Q: A tyrosine sits on a helix of the target, between two tryptophans in the sequence and just past a glycine-rich loop. What protein is this, and what is set against it?

A: It is acylphosphatase from Changpingibacter yushuensis, paired with an 84-residue helical minibinder. The structures and outcomes here are all model predictions, not experimental results.

Q: The target sequence is MNEHNLAVEVRISGIVQGVGFRYWAWSVANELGVHGWVRNDPDGDVLAHLEGPEPAIATMIKRLHNGPRFARVTQVETVEGTFRGLRDFSMQ

The starting binder is MDEEKRLHMELFLSDIADDYLNNPKLFKELKKAVDSGELSEEEIGLEEQSESARDQIDLDDEGVEEFKKMAIETIKYRVKKKSQ

Folding the sequences together gives this model.
Amino acid sequence: MNEHNLAVEVRISGIVQGVGFRYWAWSVANELGVHGWVRNDPDGDVLAHLEGPEPAIATMIKRLHNGPRFARVTQVETVEGTFRGLRDFSMQ
Amino acid sequence: MDEEKRLHMELFLSDIADDYLNNPKLFKELKKAVDSGELSEEEIGLEEQSESARDQIDLDDEGVEEFKKMAIETIKYRVKKKSQ
């Protein structure tokens, strides 16, 4: 059974900067084998690009709804992204 | 201490420091504290940050105390560098 590779663009809102969110996301992505990047948006949100097998992406998105311990995630918005074949997950 | 855990502590602290120094009001307060020699754990929220690091990196009590020392030194360094 072949896994489907997806690419997803994500915007995470709430109290999500200043809480180690990018480090946390980097750690979770490596655990799940998800590639892409995460960065802080000037508006206070966290932005991410996620690539990988559908089950890993779904799990990653579920984890993003919680975040690290002192984050307060209020919204996770996802839209279809363009698969780029990235080979790691980076903090930007 | 485990070298891998120390690397993760450094990465975590790099993320936190970037956020703190990119906040103009917080940076101004941190610079004042660093210049006066009064930078405290409370001013950089180390109770919360160290418990988050404990959870995410699986630090024991000794690791948490080392994290706190690393955090103070990291913020001092970054504030001085940005002030140049």

How do they meet?

A: Binder helix 1 lies along the target's G18–G20 loop and its helical R22, Y23 and W26. Binder helix 3 reaches target Y23, W24, R69 and F70. Each step mutates the binder's parent sequence, the best so far.

Q: How is binding affected by L11V, F12L, D18V and E48D?

A: Negatively, the prediction says, and no reliable pose emerges. Binder L11 and F12 rest against target Y23, and E48 against target F70. Shorter side chains may fall short of those rings. The parent stays.

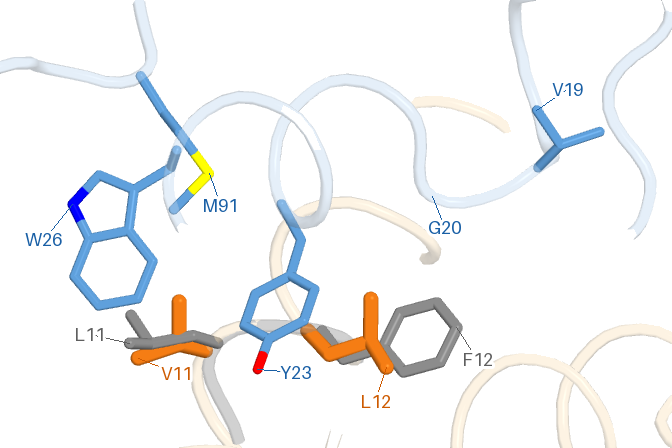
L11V and F12L overlaid on the parent's pose near target Y23 and W26, with old side chains gray, new ones orange and target residues blue. Only one of the repeated predictions is pictured each time, with dashes for its possible hydrogen bonds; some don't hold up in repeat predictions, and the text doesn't count them.

Q: Does the H8I, D15E, D18Q, D19Q variant outperform the parent?

A: No, it is predicted to underperform, with no dependable placement. Binder H8 hydrogen-bonds to target Y23, which isoleucine's side chain cannot do, and neutral Q19 cannot keep D19's salt bridge to target R22. Either loss could matter. The variant is dropped.

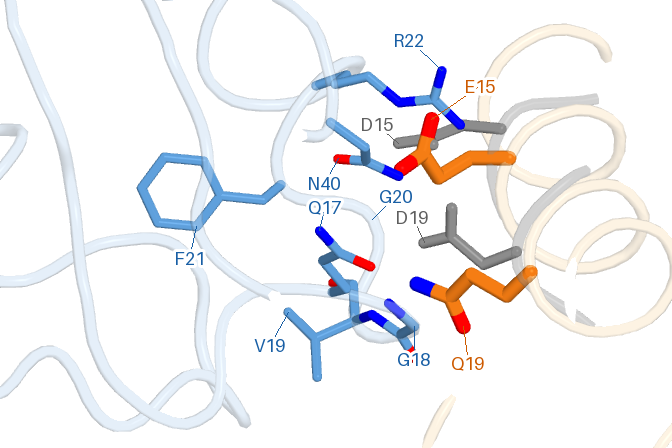
D15E and D19Q overlaid on the parent's pose near target G18, R22 and N40.

Q: Are H8G, L11E, I16V and I57V neutral together?

A: No, they are computed to be detrimental, and the pose is uncertain. Binder H8, L11 and I57 surround target Y23, while I16 touches target V19. Trimming that cover and adding a charge plausibly spoils the fit, so none is kept.

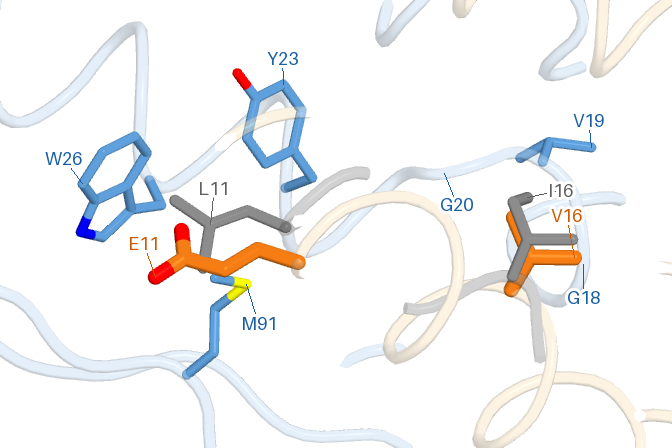
L11E and I16V near target V19, Y23 and W26.

Q: What do L11Y and F12R do to binding strength?

A: Predicted strength decreases, without a trustworthy pose. Tyrosine may crowd binder L11's place among target Y23, W26 and M91, and arginine puts a charge where F12 meets target Y23. The parent stands.

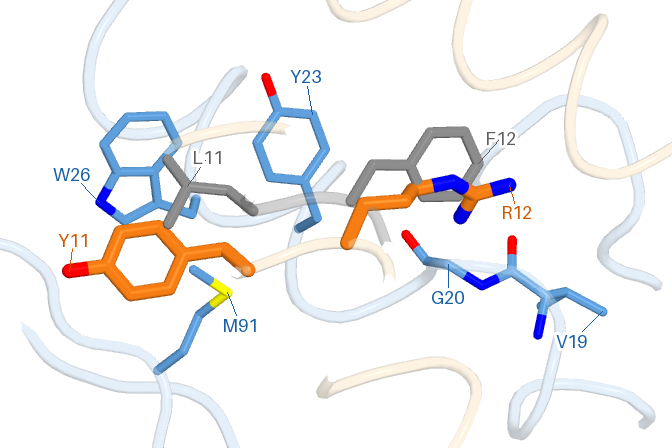
L11Y and F12R near target Y23, W26 and M91.

Q: How does the E51I variant bind compared with the parent?

A: More tightly, as modelled. On binder helix 3, E51 lies against target F70, while I51 touches both F70 and R69. A hydrocarbon side chain probably suits the ring and the arginine's stem better. This becomes the parent sequence.

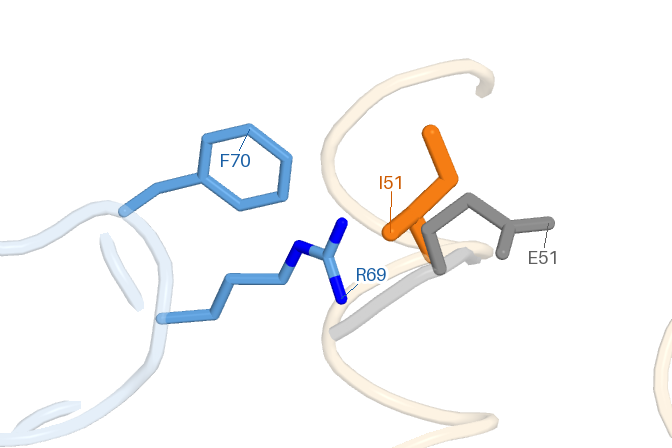
E51I beside target R69 and F70.

Q: How is binding affected by F12Y, I16V, D18E and R54K?

A: Positively, by prediction. Binder Y12 keeps the contact with target Y23 and adds G20. The longer E18 forms a salt bridge with target R22, which D18 only grazes. V16 gives up target V19 and brushes G20, and position 54 makes no lasting contact. All four carry forward, their shares of the gain unresolved.

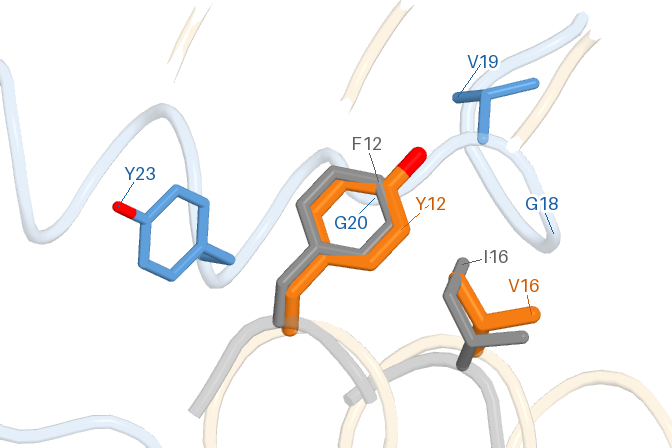
F12Y and I16V near target V19, G20 and Y23.

Q: Does the D15A, L26K, D55E, S83A variant outperform the parent?

A: Yes, it is expected to. Binder E55 reaches a salt bridge with target R69, which D55 now scarcely meets. A15 keeps a backbone hydrogen bond to target R22 but loses the aspartate's salt bridge and its bonds to the target's F21–Y23 backbone. Binder positions 26 and 83 are off the interface. Burying the aspartate may cost as much as it earns, though no mutation is isolated. All are adopted.

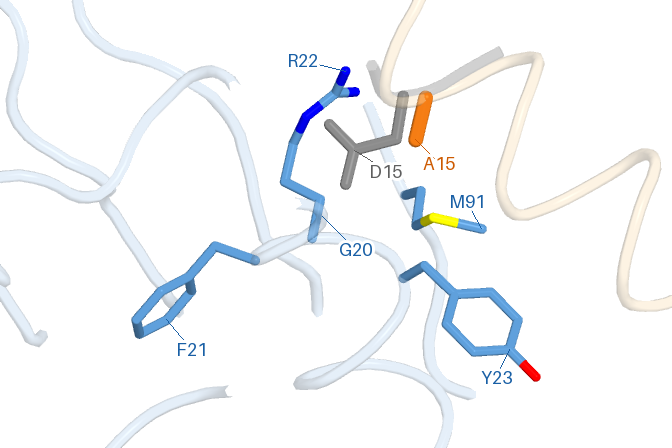
D15A near target G20, F21, R22 and Y23.

Q: Are Y12S, Y20F, E48Q and E55Q neutral?

A: No, they are predicted to be highly detrimental, leaving no credible pose. Serine removes the binder's ring from target G20 and Y23, and Q55 lacks the charge to pair with target R69. The subtler mutations near target G18 and F70 may contribute. The parent stays.

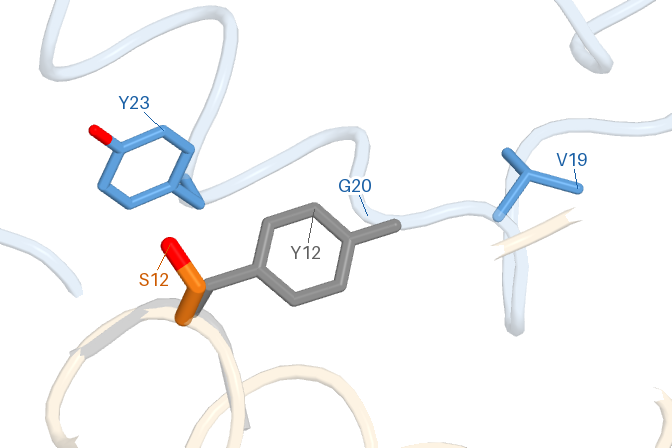
Y12S overlaid on the parent's pose near target G20 and Y23.

Q: What is the impact of L11P, E48S, Q49V and I51K?

A: Computed binding strength falls sharply, and the placement is unreliable. Proline likely distorts binder helix 1 beside target Y23 and W26. Valine cannot make binder Q49's hydrogen bond to the target's G18 backbone, and K51 brings a like charge toward target R69. None carries forward.

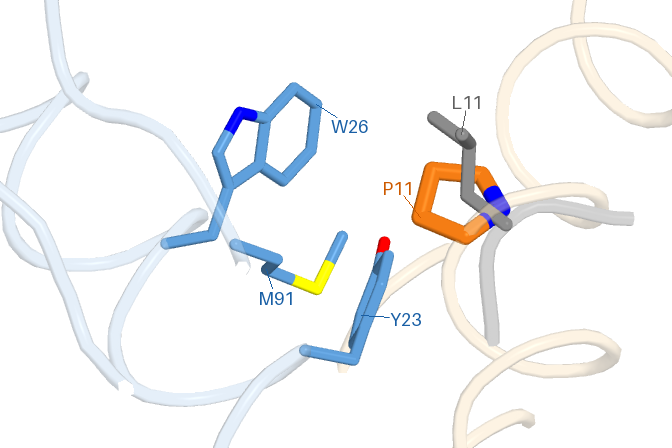
L11P overlaid on the parent's pose near target Y23 and W26.

Q: How does the Y12F, E18Q variant compare with the parent?

A: It is modelled to bind much more weakly. Binder F12 still touches target Y23 but loses G20, and Q18 holds target R22 by a hydrogen bond and packing instead of a salt bridge. The hydroxyl, the charge or both seem valuable, and both stay.

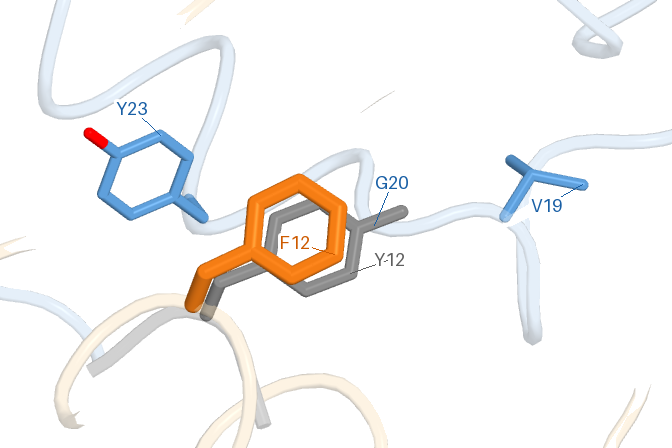
Y12F near target G20 and Y23.

Q: How is binding affected by D19N?

A: Very negatively in the prediction, with no settled pose. Binder D19 pairs with target R22 and hydrogen-bonds to target N40 and the G18 backbone. Asparagine is nearly the same shape but neutral, which suggests this network needs the carboxylate. D19 stays.

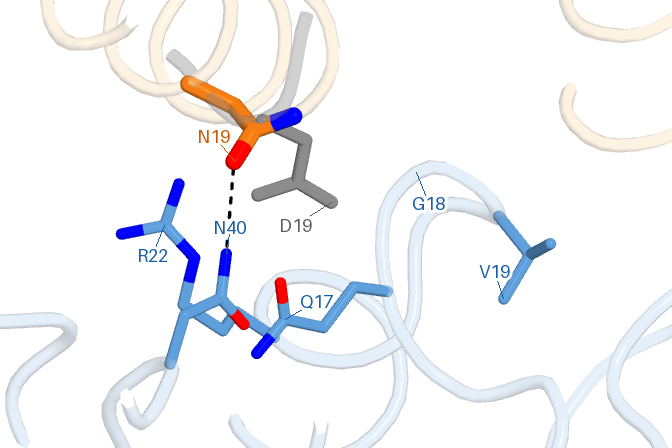
D19N near target G18, R22 and N40.

Q: Does the A15L, V16S, I51W, I57F variant outperform the parent?

A: No, it is predicted to underperform badly, and its pose is doubtful. Larger side chains at binder 15, 51 and 57 may crowd target R22, F70 and Y23 respectively, while S16 adds polarity near target G20. The set is discarded.

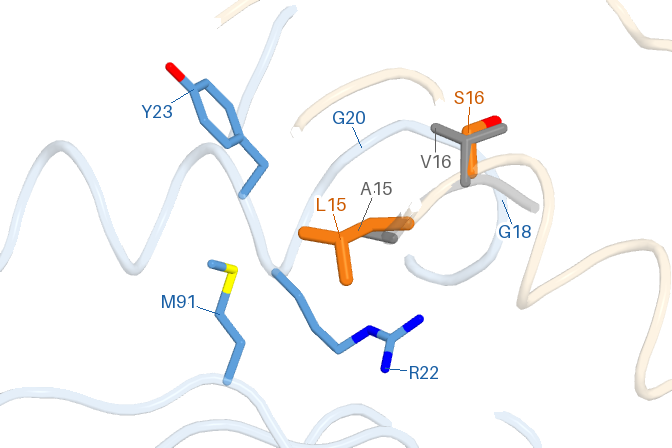
A15L and V16S near target G20, R22 and Y23.

Q: Is Y20I neutral?

A: No, it is computed to be strongly detrimental. Binder Y20, on helix 1, just brushes target G18, and I20 makes no consistent contact. So small a loss hardly explains the drop, and the ring may support the binder's own fold. Y20 stays.

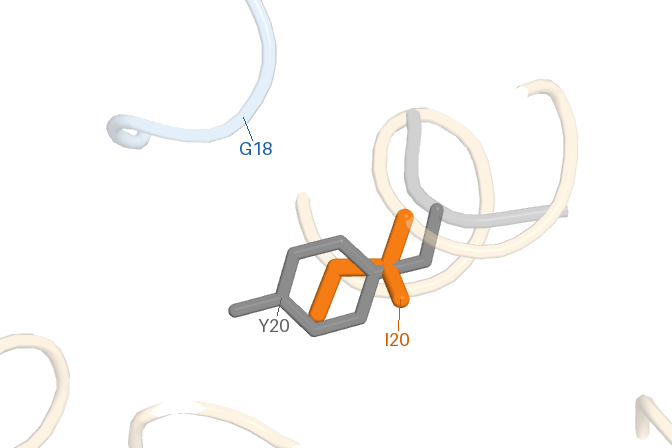
Y20I near target G18.

Q: What does G45N do to binding strength?

A: Predicted strength increases. Neither residue in this binder loop steadily touches the target, so contacts offer no explanation. Asparagine might steady the approach to helix 3. It joins the parent sequence.

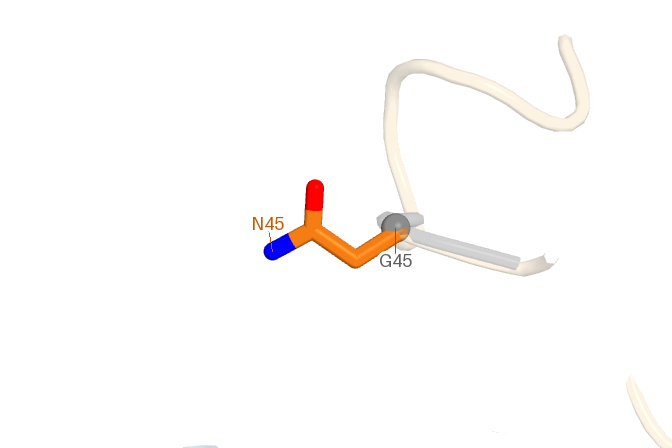
G45N, with no target residue close enough to show.

Q: How does the Y20H, I51E variant compare with the parent?

A: It is expected to bind far more weakly, without a convincing pose. It undoes the helpful isoleucine against target R69 and F70, and alters the sensitive binder ring near target G18. Either could be responsible, and neither mutation is kept.

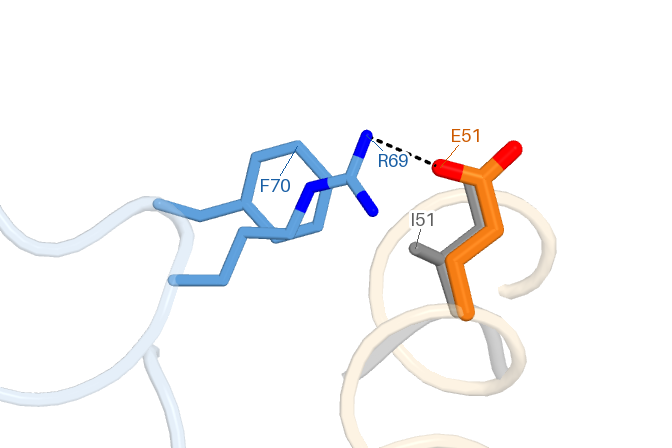
I51E near target R69 and F70.

Q: How is binding affected by Y20F, E48D, Q49F and Q56R?

A: Very negatively, as modelled, and the pose is unresolved. Binder F49 cannot replace glutamine's hydrogen bond to target G18. R56 brings length and charge to where Q56 nestles against target Y23 and W24. With binder 20 and 48 also changed, no single cause stands out. The parent stands.

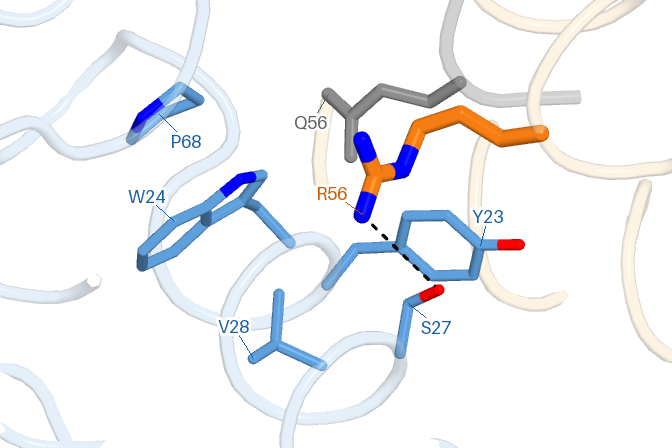
Q56R near target Y23, W24 and P68.

Q: Does the E66I variant outperform the parent?

A: No, they are predicted to perform about alike. This position on binder helix 4 has no regular target contact with either side chain. E66 stays.

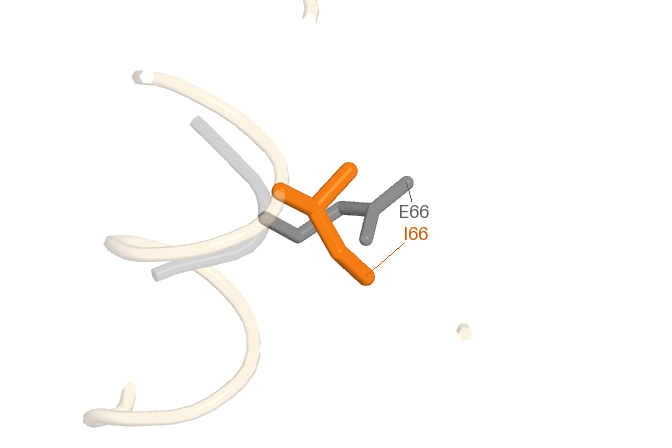
E66I, with no target residue within drawing range.

Q: Are L21V and R78S neutral?

A: No, together they are predicted to be beneficial. These positions, on binder helices 1 and 4, make no persistent target contact before or after, so the gain is presumably indirect. Both are kept.

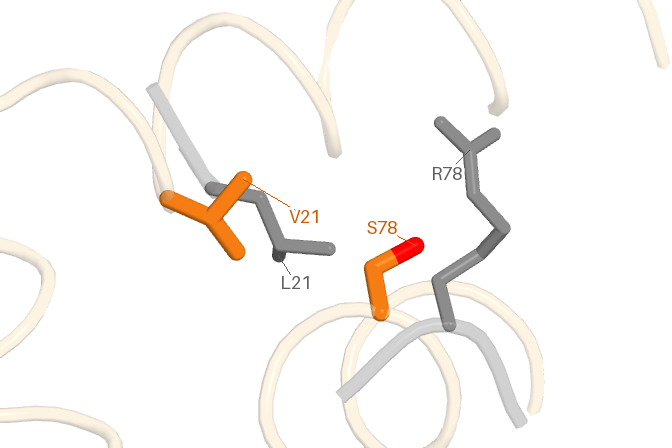
L21V and R78S, with no target residue near enough to appear.

Q: Which design comes out best?

A: That last variant, predicted to bind far better than the start, with a confidently modelled interface. It carries F12Y, D15A, I16V, D18E, L21V, L26K, G45N, E51I, R54K, D55E, R78S and S83A.

Its sequence is MDEEKRLHMELYLSAVAEDYVNNPKKFKELKKAVDSGELSEEEINLEEQSISAKEQIDLDDEGVEEFKKMAIETIKYSVKKKAQ

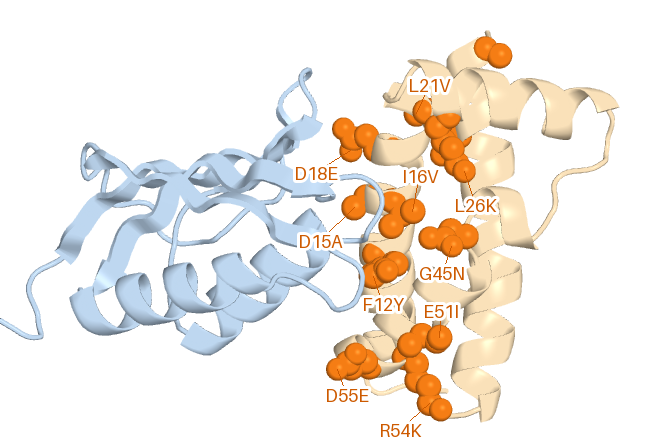
The final complex, with the target pale blue, the binder pale orange and the mutated side chains as orange spheres.

Q: What does this target want from a binder?

A: The predictions favor enclosing target Y23 with binder H8, L11, Y12, Q56 and I57, a mix of rings, medium hydrophobes and hydrogen-bonding groups. They favor acids facing the target's arginines, with binder E18 and D19 at R22 and E55 at R69, while a small alanine suffices at binder 15. Target F70 suits a nonpolar I51, flanked by binder E48 and S52, and target G18 is met by binder D19, Y20 and Q49.

The clearest single-mutation evidence supports D19, Y20, I51 and, away from the interface, N45. The predictions disfavor neutralizing binder D19 or trading Y20 for isoleucine. Less certainly, since those mutations come in groups, they disfavor stripping the cover from target Y23, neutralizing the other arginine-facing acids, or adding bulk or positive charge to the closely packed positions.